# Mutating a minibinder against a DUF488 domain-containing protein

Target, a DUF488 domain-containing protein from Betaproteobacteria: MSTVYTIGFTRKPAATFFGMLKQAGVKTVIDTRVNNISQLAGFSKREDLRYFLEAICNIDYVESKGLAPEKNILKRYQQKELTWEAYAAEYTNGLVRKNAERLVDQAIVDQGCLLCSEHFPHHCHRRLAAEYLQAHWGKTFEIRHLVDLE

Starting binder: SLADKAEEFFVKLERKAVEKYPSFKDMSDEEFDNALDELTNSPEFKKEFKDFFKKNGGGELTEEEYNELVGYGLYDSDDFDEQIEEFLEKRRQ

Predicted structure:
Amino acid sequence: MSTVYTIGFTRKPAATFFGMLKQAGVKTVIDTRVNNISQLAGFSKREDLRYFLEAICNIDYVESKGLAPEKNILKRYQQKELTWEAYAAEYTNGLVRKNAERLVDQAIVDQGCLLCSEHFPHHCHRRLAAEYLQAHWGKTFEIRHLVDLE
Amino acid sequence: SLADKAEEFFVKLERKAVEKYPSFKDMSDEEFDNALDELTNSPEFKKEFKDFFKKNGGGELTEEEYNELVGYGLYDSDDFDEQIEEFLEKRRQ
Repeated sequence: MSTVYTIGFTRKPAATFFGMLKQAGVKTVIDTRVNNISQLAGFSKREDLRYFLEAICNIDYVESKGLAPEKNILKRYQQKELTWEAYAAEYTNGLVRKNAERLVDQAIVDQGCLLCSEHFPHHCHRRLAAEYLQAHWGKTFEIRHLVDLE
Repeated sequence: SLADKAEEFFVKLERKAVEKYPSFKDMSDEEFDNALDELTNSPEFKKEFKDFFKKNGGGELTEEEYNELVGYGLYDSDDFDEQIEEFLEKRRQ
């Protein structure tokens, strides 16, 4: 049984974020963010996040720019020029065109965690990326969204 | 930073959503969009956000500018702080 996790870094304390990853048994965080040099959460800047993941959790860190949304379609969604459905279709078509399943290592994605900024997965590209990879690798490849509900 | 402080208002918005819509996390995509639109169009939230932004050196916001900034923070918000910095840079020119 293979599992891919997803997580967002905003709207939760650092202790909760790293705790959720450890408790789930995540081996690698796969950063899908459009902007990963931001200090928005203090611990989320790429180099600091890599260090904290390795030092606190013994979790590896990799980037996957191929899973990030293109800025043009992202901005159109943020400005309500696209509905969620239209944005999701454009994002997914982008993954198809670049054969994104070949840009990530299935062995790394298994017990890996797709990272974006959003708290909930509803309207975040991390959900679409997970669903895309599942469609290519089979339904026995489970998706688990890590959300701090407790 | 101004983006960090603005994040607190989005946390508040999210808490209001959970209180108002007990099944918020289980909503359909369409219901989720409608709930966010309703909450961000709240005169109360608009006033708090605009007052906060003005107090922290961002100046007065038009309705269009408010909607632009909120959009960057609530709709797949990976680049929110970059967009806030660009917005402020434009105003200084």

All structures and outcomes here were computed rather than measured, with each effect drawn from a comparison of predicted interfaces.

## D29T, F32L, D78K, E82M

In the binder's second helix, Asp29 bonded to the target's Trp84 and Arg127, and Phe32 lay against His122 and His123. Loop residue Asp78 hydrogen-bonded to the target's Val34 backbone and Ser117, while Glu82, in the fifth helix, engaged Asn35 and Lys71.

For predicted binding, these mutations were highly detrimental. The variant could not be placed reliably on the target. Removing three well-paired carboxylates was a plausible cause, though no single mutation could be blamed.

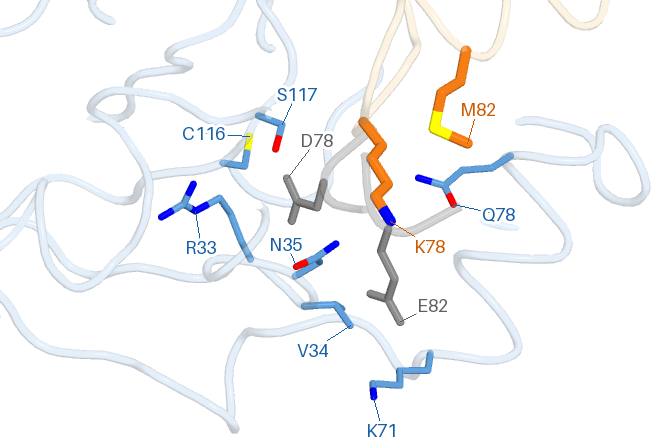
D78K and E82M near target Arg33, Val34, Asn35, Lys71 and Ser117, with old side chains gray, new ones orange and target residues blue. Each close-up shows one of several predicted models, with close polar atoms joined by dashes; only those that persist from model to model count as bonds in the text.

## D29Q, Y72W, S77Y, E82V

Besides Asp29 and Glu82, this variant replaced Tyr72, which rested against the target's Lys75, Gln78 and Gln79, and loop residue Ser77, which hydrogen-bonded to its Glu118.

The mutations made predicted binding much weaker, and no dependable pose emerged. Neither glutamine nor valine can form a salt bridge, and tyrosine may have been too large for the serine's place.

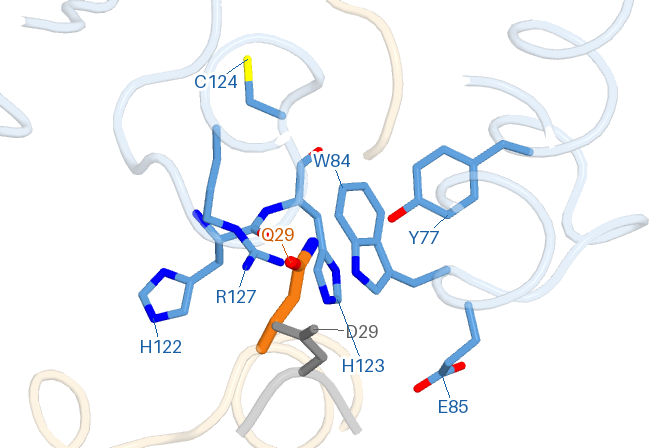
D29Q, superposed on the parent pose, near target Trp84, His123 and Arg127.

## E8D, F24W, F32Y, Q83N

The binder's Phe24, in a loop, touched the target's Phe120, and Phe32 met its His122 and His123. Glu8 and Gln83 had no consistent partners.

The binder bearing these mutations outperformed the starting design in the prediction and became the parent sequence. Trp24 spread across the target's Phe120, Pro121, His122, Val147 and Leu149, and Tyr32 added Phe120. Asp8 formed a salt bridge with target Arg11 as binder Glu7 lost its own, and Asn83 hydrogen-bonded to target Lys75. Larger aromatics probably covered this ring-rich surface better, but all four mutations added contacts.

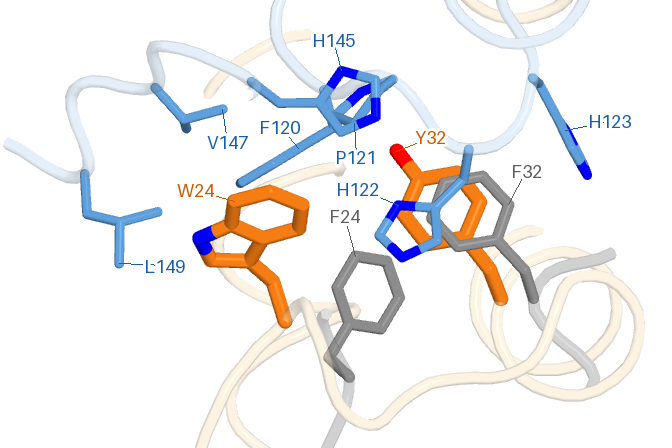
F24W and F32Y, with the old binder superposed on the new pose, near target Phe120, Pro121, His122 and Val147.

## D4E, K12E, E14Q, D81E

In the first helix, Asp4 grazed the target's Arg11, Lys12 had no regular partner, and Glu14 touched Phe120 close to the like-charged Glu118. Asp81 contacted the target's Ser38 and Leu40.

In the model, these mutations appeared to leave the binder better at binding, and they were carried forward. Gln14 hydrogen-bonded to target Glu118, Glu4 reached Leu40, and Glu81 bonded to the backbone of Gln39 and Leu40. Glu12 stayed unengaged. Relieved repulsion and the longer reach of glutamate may both have helped.

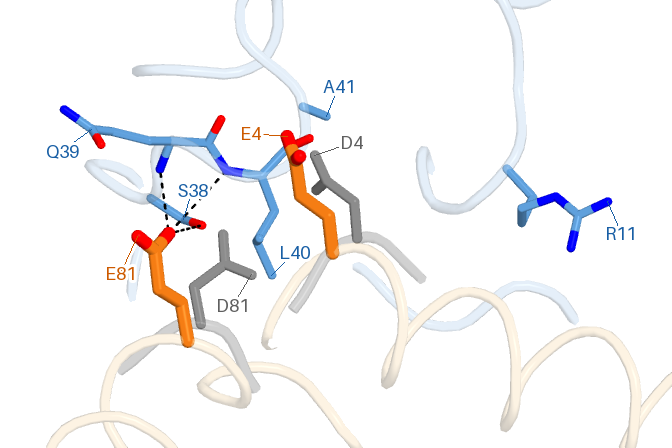
D81E and D4E near target Arg11, Ser38, Gln39 and Leu40.

## R15Q, D29M, F80M, E82D

The binder's Arg15 hydrogen-bonded to target His119 but sat near the positive Arg11, and Phe80 brushed Leu40. Asp29 and Glu82 held their salt bridges with target Arg127 and Lys71.

For this variant, predicted affinity declined sharply. Met29 lay against the target's Trp84, His122 and His123 without any polar bond, and the shorter Asp82 kept Asn35 but lost Lys71. Gln15 made only glancing contact, and Met80 nothing consistent. Extra nonpolar contact apparently could not replace the lost polar pairs.

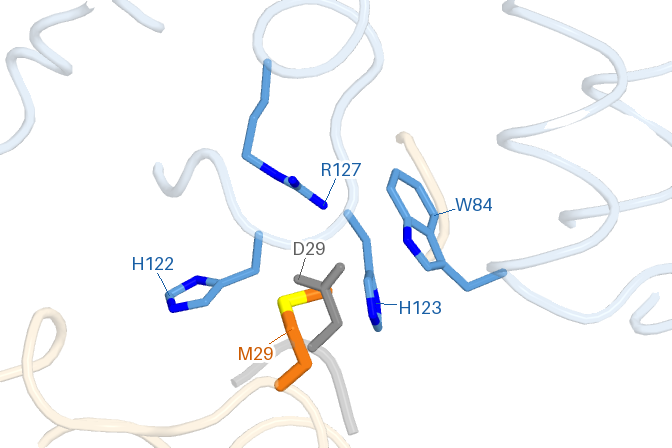
D29M near target Trp84, His122, His123 and Arg127.

## G71H, Y75F, D76N

The binder's Gly71 skimmed target Gln78, and loop residue Tyr75 lay against Tyr77, Gln78 and Lys80. Its neighbor Asp76 nestled among the target's Leu74, Tyr77 and Cys124, hydrogen-bonding to Tyr87 and His125.

As far as modelled binding went, the set was severely detrimental, leaving no trustworthy pose. Asparagine trades an acceptor oxygen for a donor group, which may have upset the bonding at 76. The missing hydroxyl at 75 or added bulk at 71 could also have mattered.

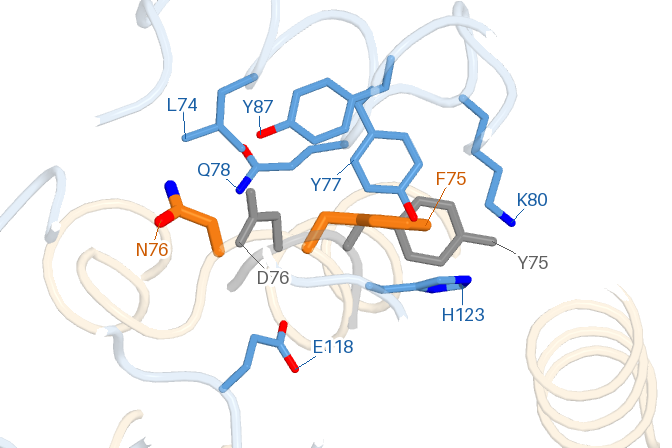
D76N and Y75F, superposed on the parent pose, near target Tyr77, Gln78, Lys80 and Tyr87.

## G71T, Y75N, N83M

Gly71 and Tyr75 were replaced again, along with Asn83, which in this parent hydrogen-bonded to the target's Gln78.

These mutations made computed binding far weaker, and the binder's position became uncertain. Asn75 lacked the ring that had covered the target's helix, and methionine could not reproduce the bond at 83. Threonine may also have strained a backbone suited to glycine.

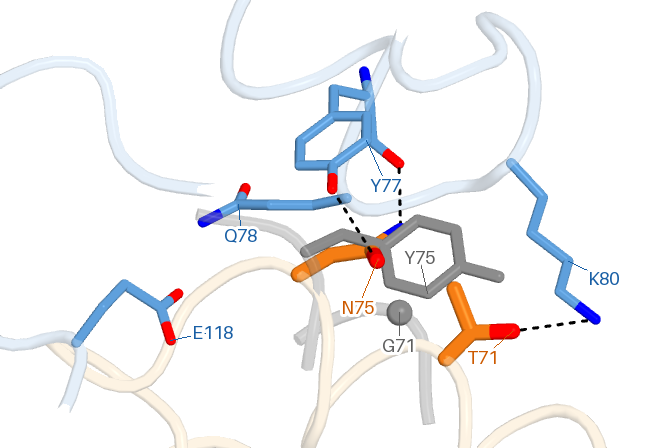
Y75N and G71T near target Tyr77, Gln78 and Lys80.

## A3E, D8E, D78N, E81N

The binder's Ala3 just reached target Leu40, and Asp8 touched Arg11. Asp78 bonded to the target's Val34 backbone and Ser117, and Glu81 to the Gln39 and Leu40 backbone.

The binder bearing this set was predicted to underperform the parent sequence by a wide margin. Glu8 gained a salt bridge with target Arg11 and Glu3 remained peripheral, but Asn78 and Asn81 lost their hydrogen bonds. Backbone NH groups pair well with carboxylates, so the amides were probably poor substitutes.

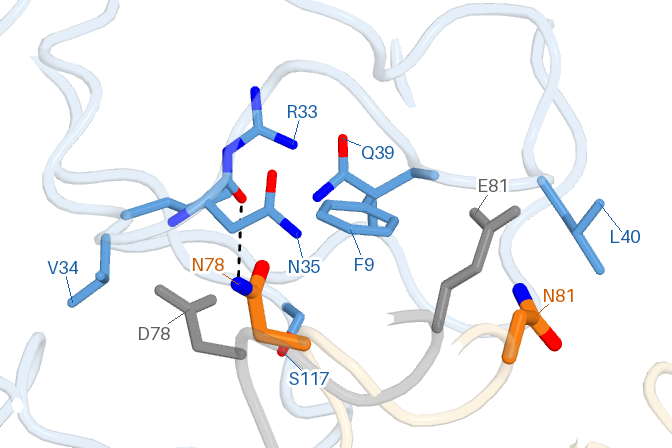
D78N and E81N near target Val34, Gln39, Leu40 and Ser117.

## A3E, Q14A, Y32F

Alongside the peripheral Ala3, this variant changed Gln14, which contacted the target's Glu118 and Phe120, and Tyr32, which lay against its His122 and His123.

The mutations appeared to leave the modelled binder much worse at binding, with no credible placement. Alanine gave up the side-chain hydrogen bond at 14. However, the starting design had docked with both Phe32 and a different residue at 14, so the contacts did not fully explain the size of the drop.

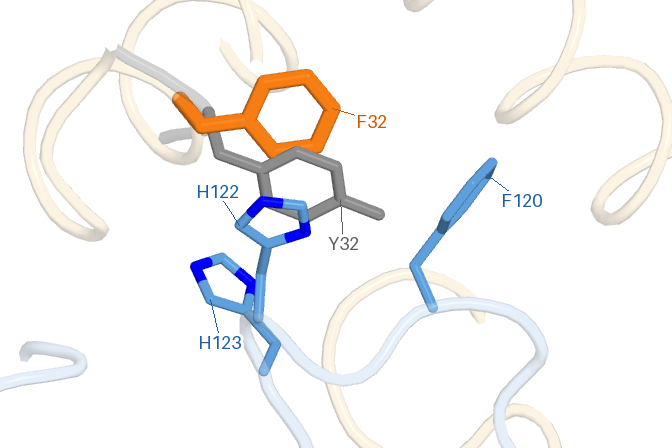
Y32F, superposed on the parent pose, near target Phe120, His122 and His123.

## V11Y, S28L, Y75I, E82Y

The binder's Val11 sat against target Arg11 and His119, while Ser28 had no lasting contact. Tyr75 still met the target's Tyr77, Gln78 and Lys80, and Glu82 its Asn35 and Lys71.

For this variant, expected affinity fell steeply, and the pose was unresolved. Tyrosine may have crowded position 11, while the ring at 75 and the charge at 82 were both gone.

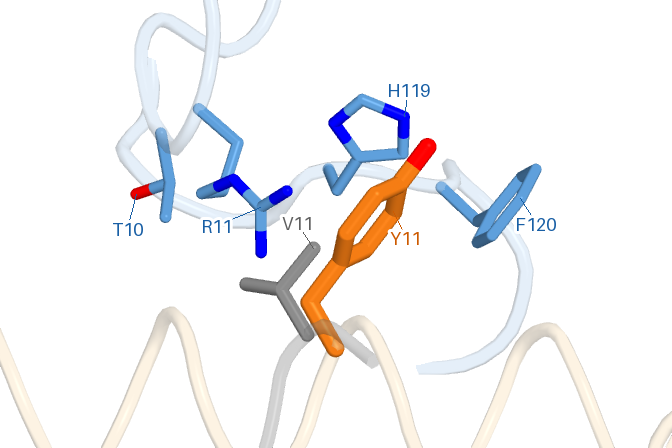
V11Y, superposed on the parent pose, near target Thr10, Arg11 and His119.

## E7Q, Q14E, R15I, W24Y

The binder's Glu7 touched target Thr10, Gln14 bonded to Glu118, and Arg15 bonded to His119 near Arg11. Trp24 covered the target's Phe120 to His122, plus His145 and Val147.

For predicted binding, the combination was neutral, and the parent sequence stayed. Gln7 kept target Thr10, Ile15 met Phe120, and binder Glu12 gained a salt bridge with Arg11. Conversely, Glu14 faced target Glu118 again and Tyr24 lost His145. Gains and losses may have cancelled.

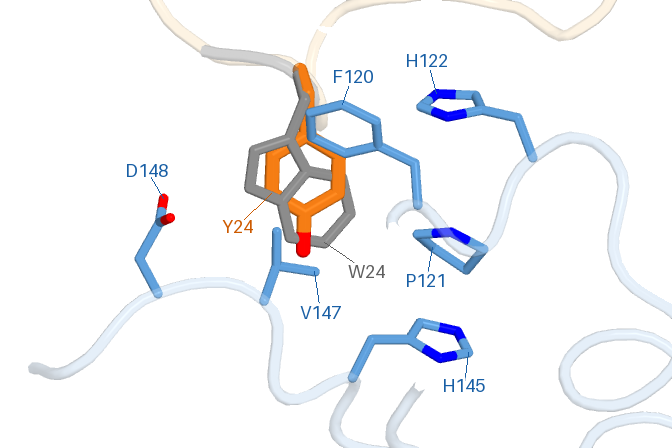
W24Y near target Phe120, Pro121, His122, His145 and Val147.

## E7Q, R15I, N67D

The mutations at Glu7, beside target Thr10, and Arg15, near target Arg11, recurred with one at Asn67, which grazed target Lys80.

Together they made predicted binding stronger and were carried forward. Gln7 added the target's Leu40, Ile15 rested on Phe120, and Asp67 remained marginal. Binder Glu12 again paired with target Arg11, although Glu82 lost its bond to Asn35. Swapping a repelled arginine for a hydrophobic residue probably helped. Retaining Gln14 and Trp24 might explain the difference from the previous variant, but so might N67D.

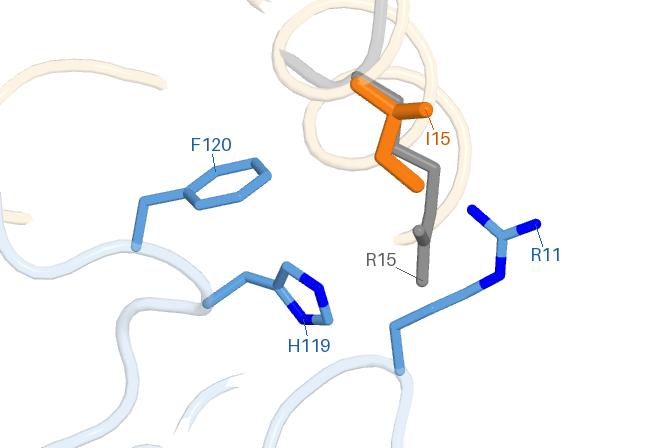
R15I near target Arg11, His119 and Phe120.

## T40S, E60D, D76E, K90R

Of these binder residues, only Asp76 consistently engaged the target, notably through hydrogen bonds to Tyr87 and His125.

The binder bearing these mutations performed like the parent sequence in the prediction and was not retained. Glu76 preserved both bonds and the surrounding packing, while the other three stayed off the interface. The site seemed to accept a longer side chain when the carboxylate remained.

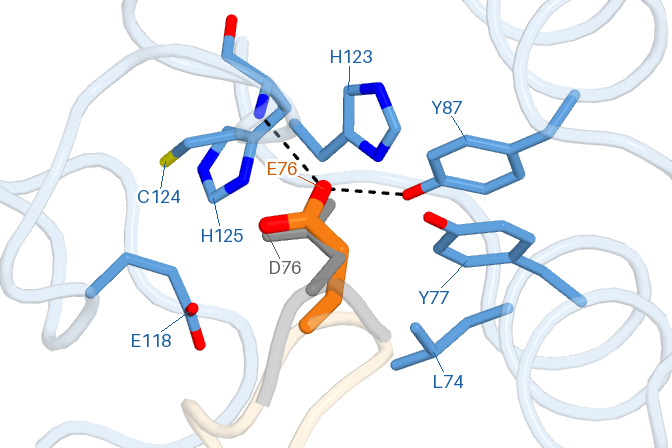
D76E near target Leu74, Tyr77, Tyr87 and His125.

## F9M, M27V, R91K

Binder loop residue Met27 lightly touched the target's His122, whereas Phe9 and Arg91 had no steady partners.

In the model, these mutations appeared to leave the binder better at binding, giving a new parent sequence. The Val27 backbone hydrogen-bonded to target His122 as Trp24 lost its equivalent bond, and Met9 and Lys91 stayed uninvolved. Binder Ile15, Tyr32 and Ser77 gained contacts with target Arg11, Phe120 and Ser117, respectively. The benefit may have been an indirect change in fit.

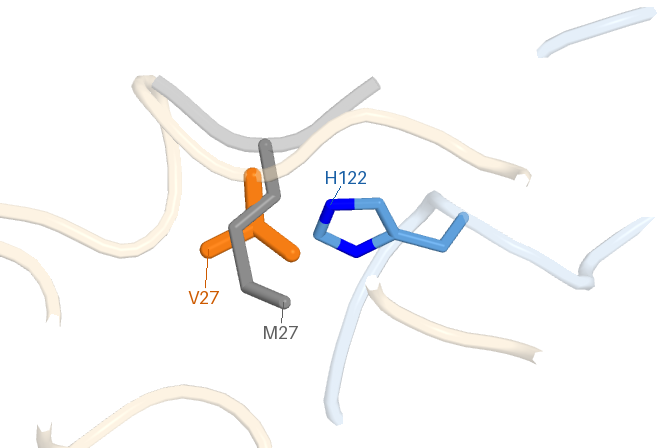
M27V beside target His122.

## A3L, L13V, P22G

The binder's Ala3 skirted target Leu40, and neither Leu13 nor Pro22 made regular contact.

For this variant, computed affinity held steady, so the parent sequence stayed. Leu3 still only brushed target Leu40, probably lying too far out to benefit from its size. The bond to target His122 moved back from Val27 to Trp24, suggesting that this exchange mattered little.

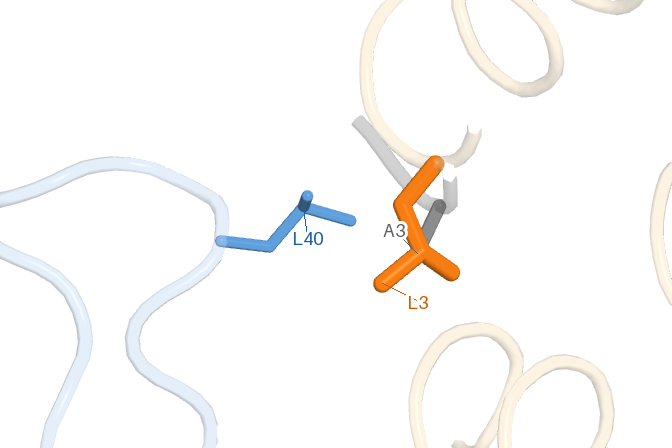
A3L beside target Leu40.

## V11L, Y75W, D76K, N83S

The binder's Val11 touched target Arg11 and His119, and Tyr75 lay along Tyr77, Gln78 and Lys80. Asp76 bonded to the target's Tyr87 and His125, and Asn83 to its Lys75.

As far as predicted binding went, the set was strongly detrimental and was discarded. Leu11 and Trp75 kept their neighbors, though the backbone bond from 75 to target Gln78 disappeared, as did the bond at 83. Lys76 lost the aspartate's hydrogen bonds and sat near the like-charged target Lys75. That charge reversal was the likeliest cause.

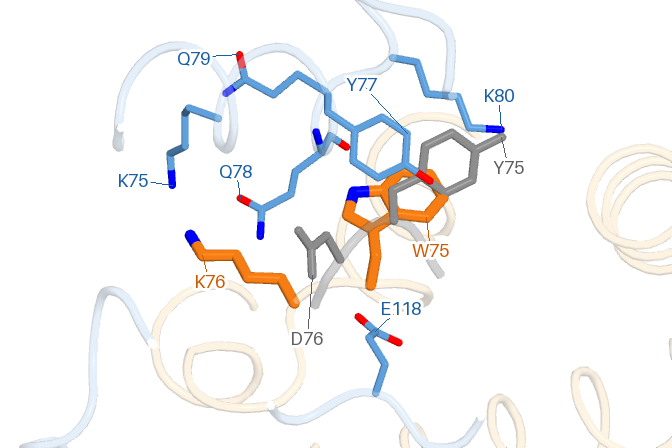
D76K and Y75W, with the old binder superposed on the new pose, near target Lys75, Tyr77, Gln78 and Lys80.

## Final design

The best design was the variant that added F9M, M27V and R91K. It also carried D4E, E7Q, E8D, K12E, E14Q, R15I, F24W, F32Y, N67D, D81E and Q83N. Its interface was modelled with confidence, and its predicted binding was far better than that of the start.

Final binder: SLAEKAQDMFVELQIKAVEKYPSWKDVSDEEYDNALDELTNSPEFKKEFKDFFKKNGGGELTEEEYDELVGYGLYDSDDFEENIEEFLEKKRQ

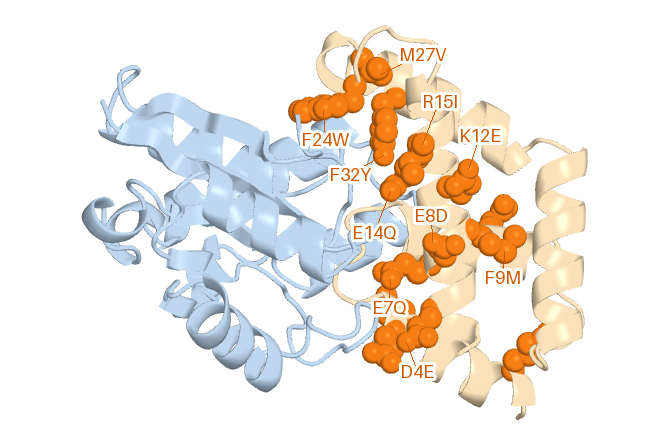
The whole final complex, with the target pale blue, the binder pale orange and side chains that differ from the start as orange spheres.

## What the target wants from a binder

Mutations always came in groups, so preferences at single positions remain inferences.

The predictions favored keeping the binder loop from 75 to 78, with tyrosine at 75 and a small polar serine at 77. Position 76 suited aspartate or glutamate, facing target Tyr87 and His125, and 78 suited aspartate, facing Val34 and Ser117. Outside the loop, they favored Asp29 for target Trp84 and Arg127, Glu81 for the Ser38 to Leu40 stretch, and Glu82 for Lys71.

Around the target's Phe120 to His123, the predictions favored large aromatics at binder positions 24 and 32 and a hydrophobic residue at 15. They also favored neutral Gln14 beside target Glu118, and acids at 8 and 12 near target Arg11.

The changes to avoid were neutralizing or reversing the charge at 29, 76, 78 or 82, shortening Glu82 and replacing Tyr75. Every variant containing one of these was predicted to bind far worse than its parent.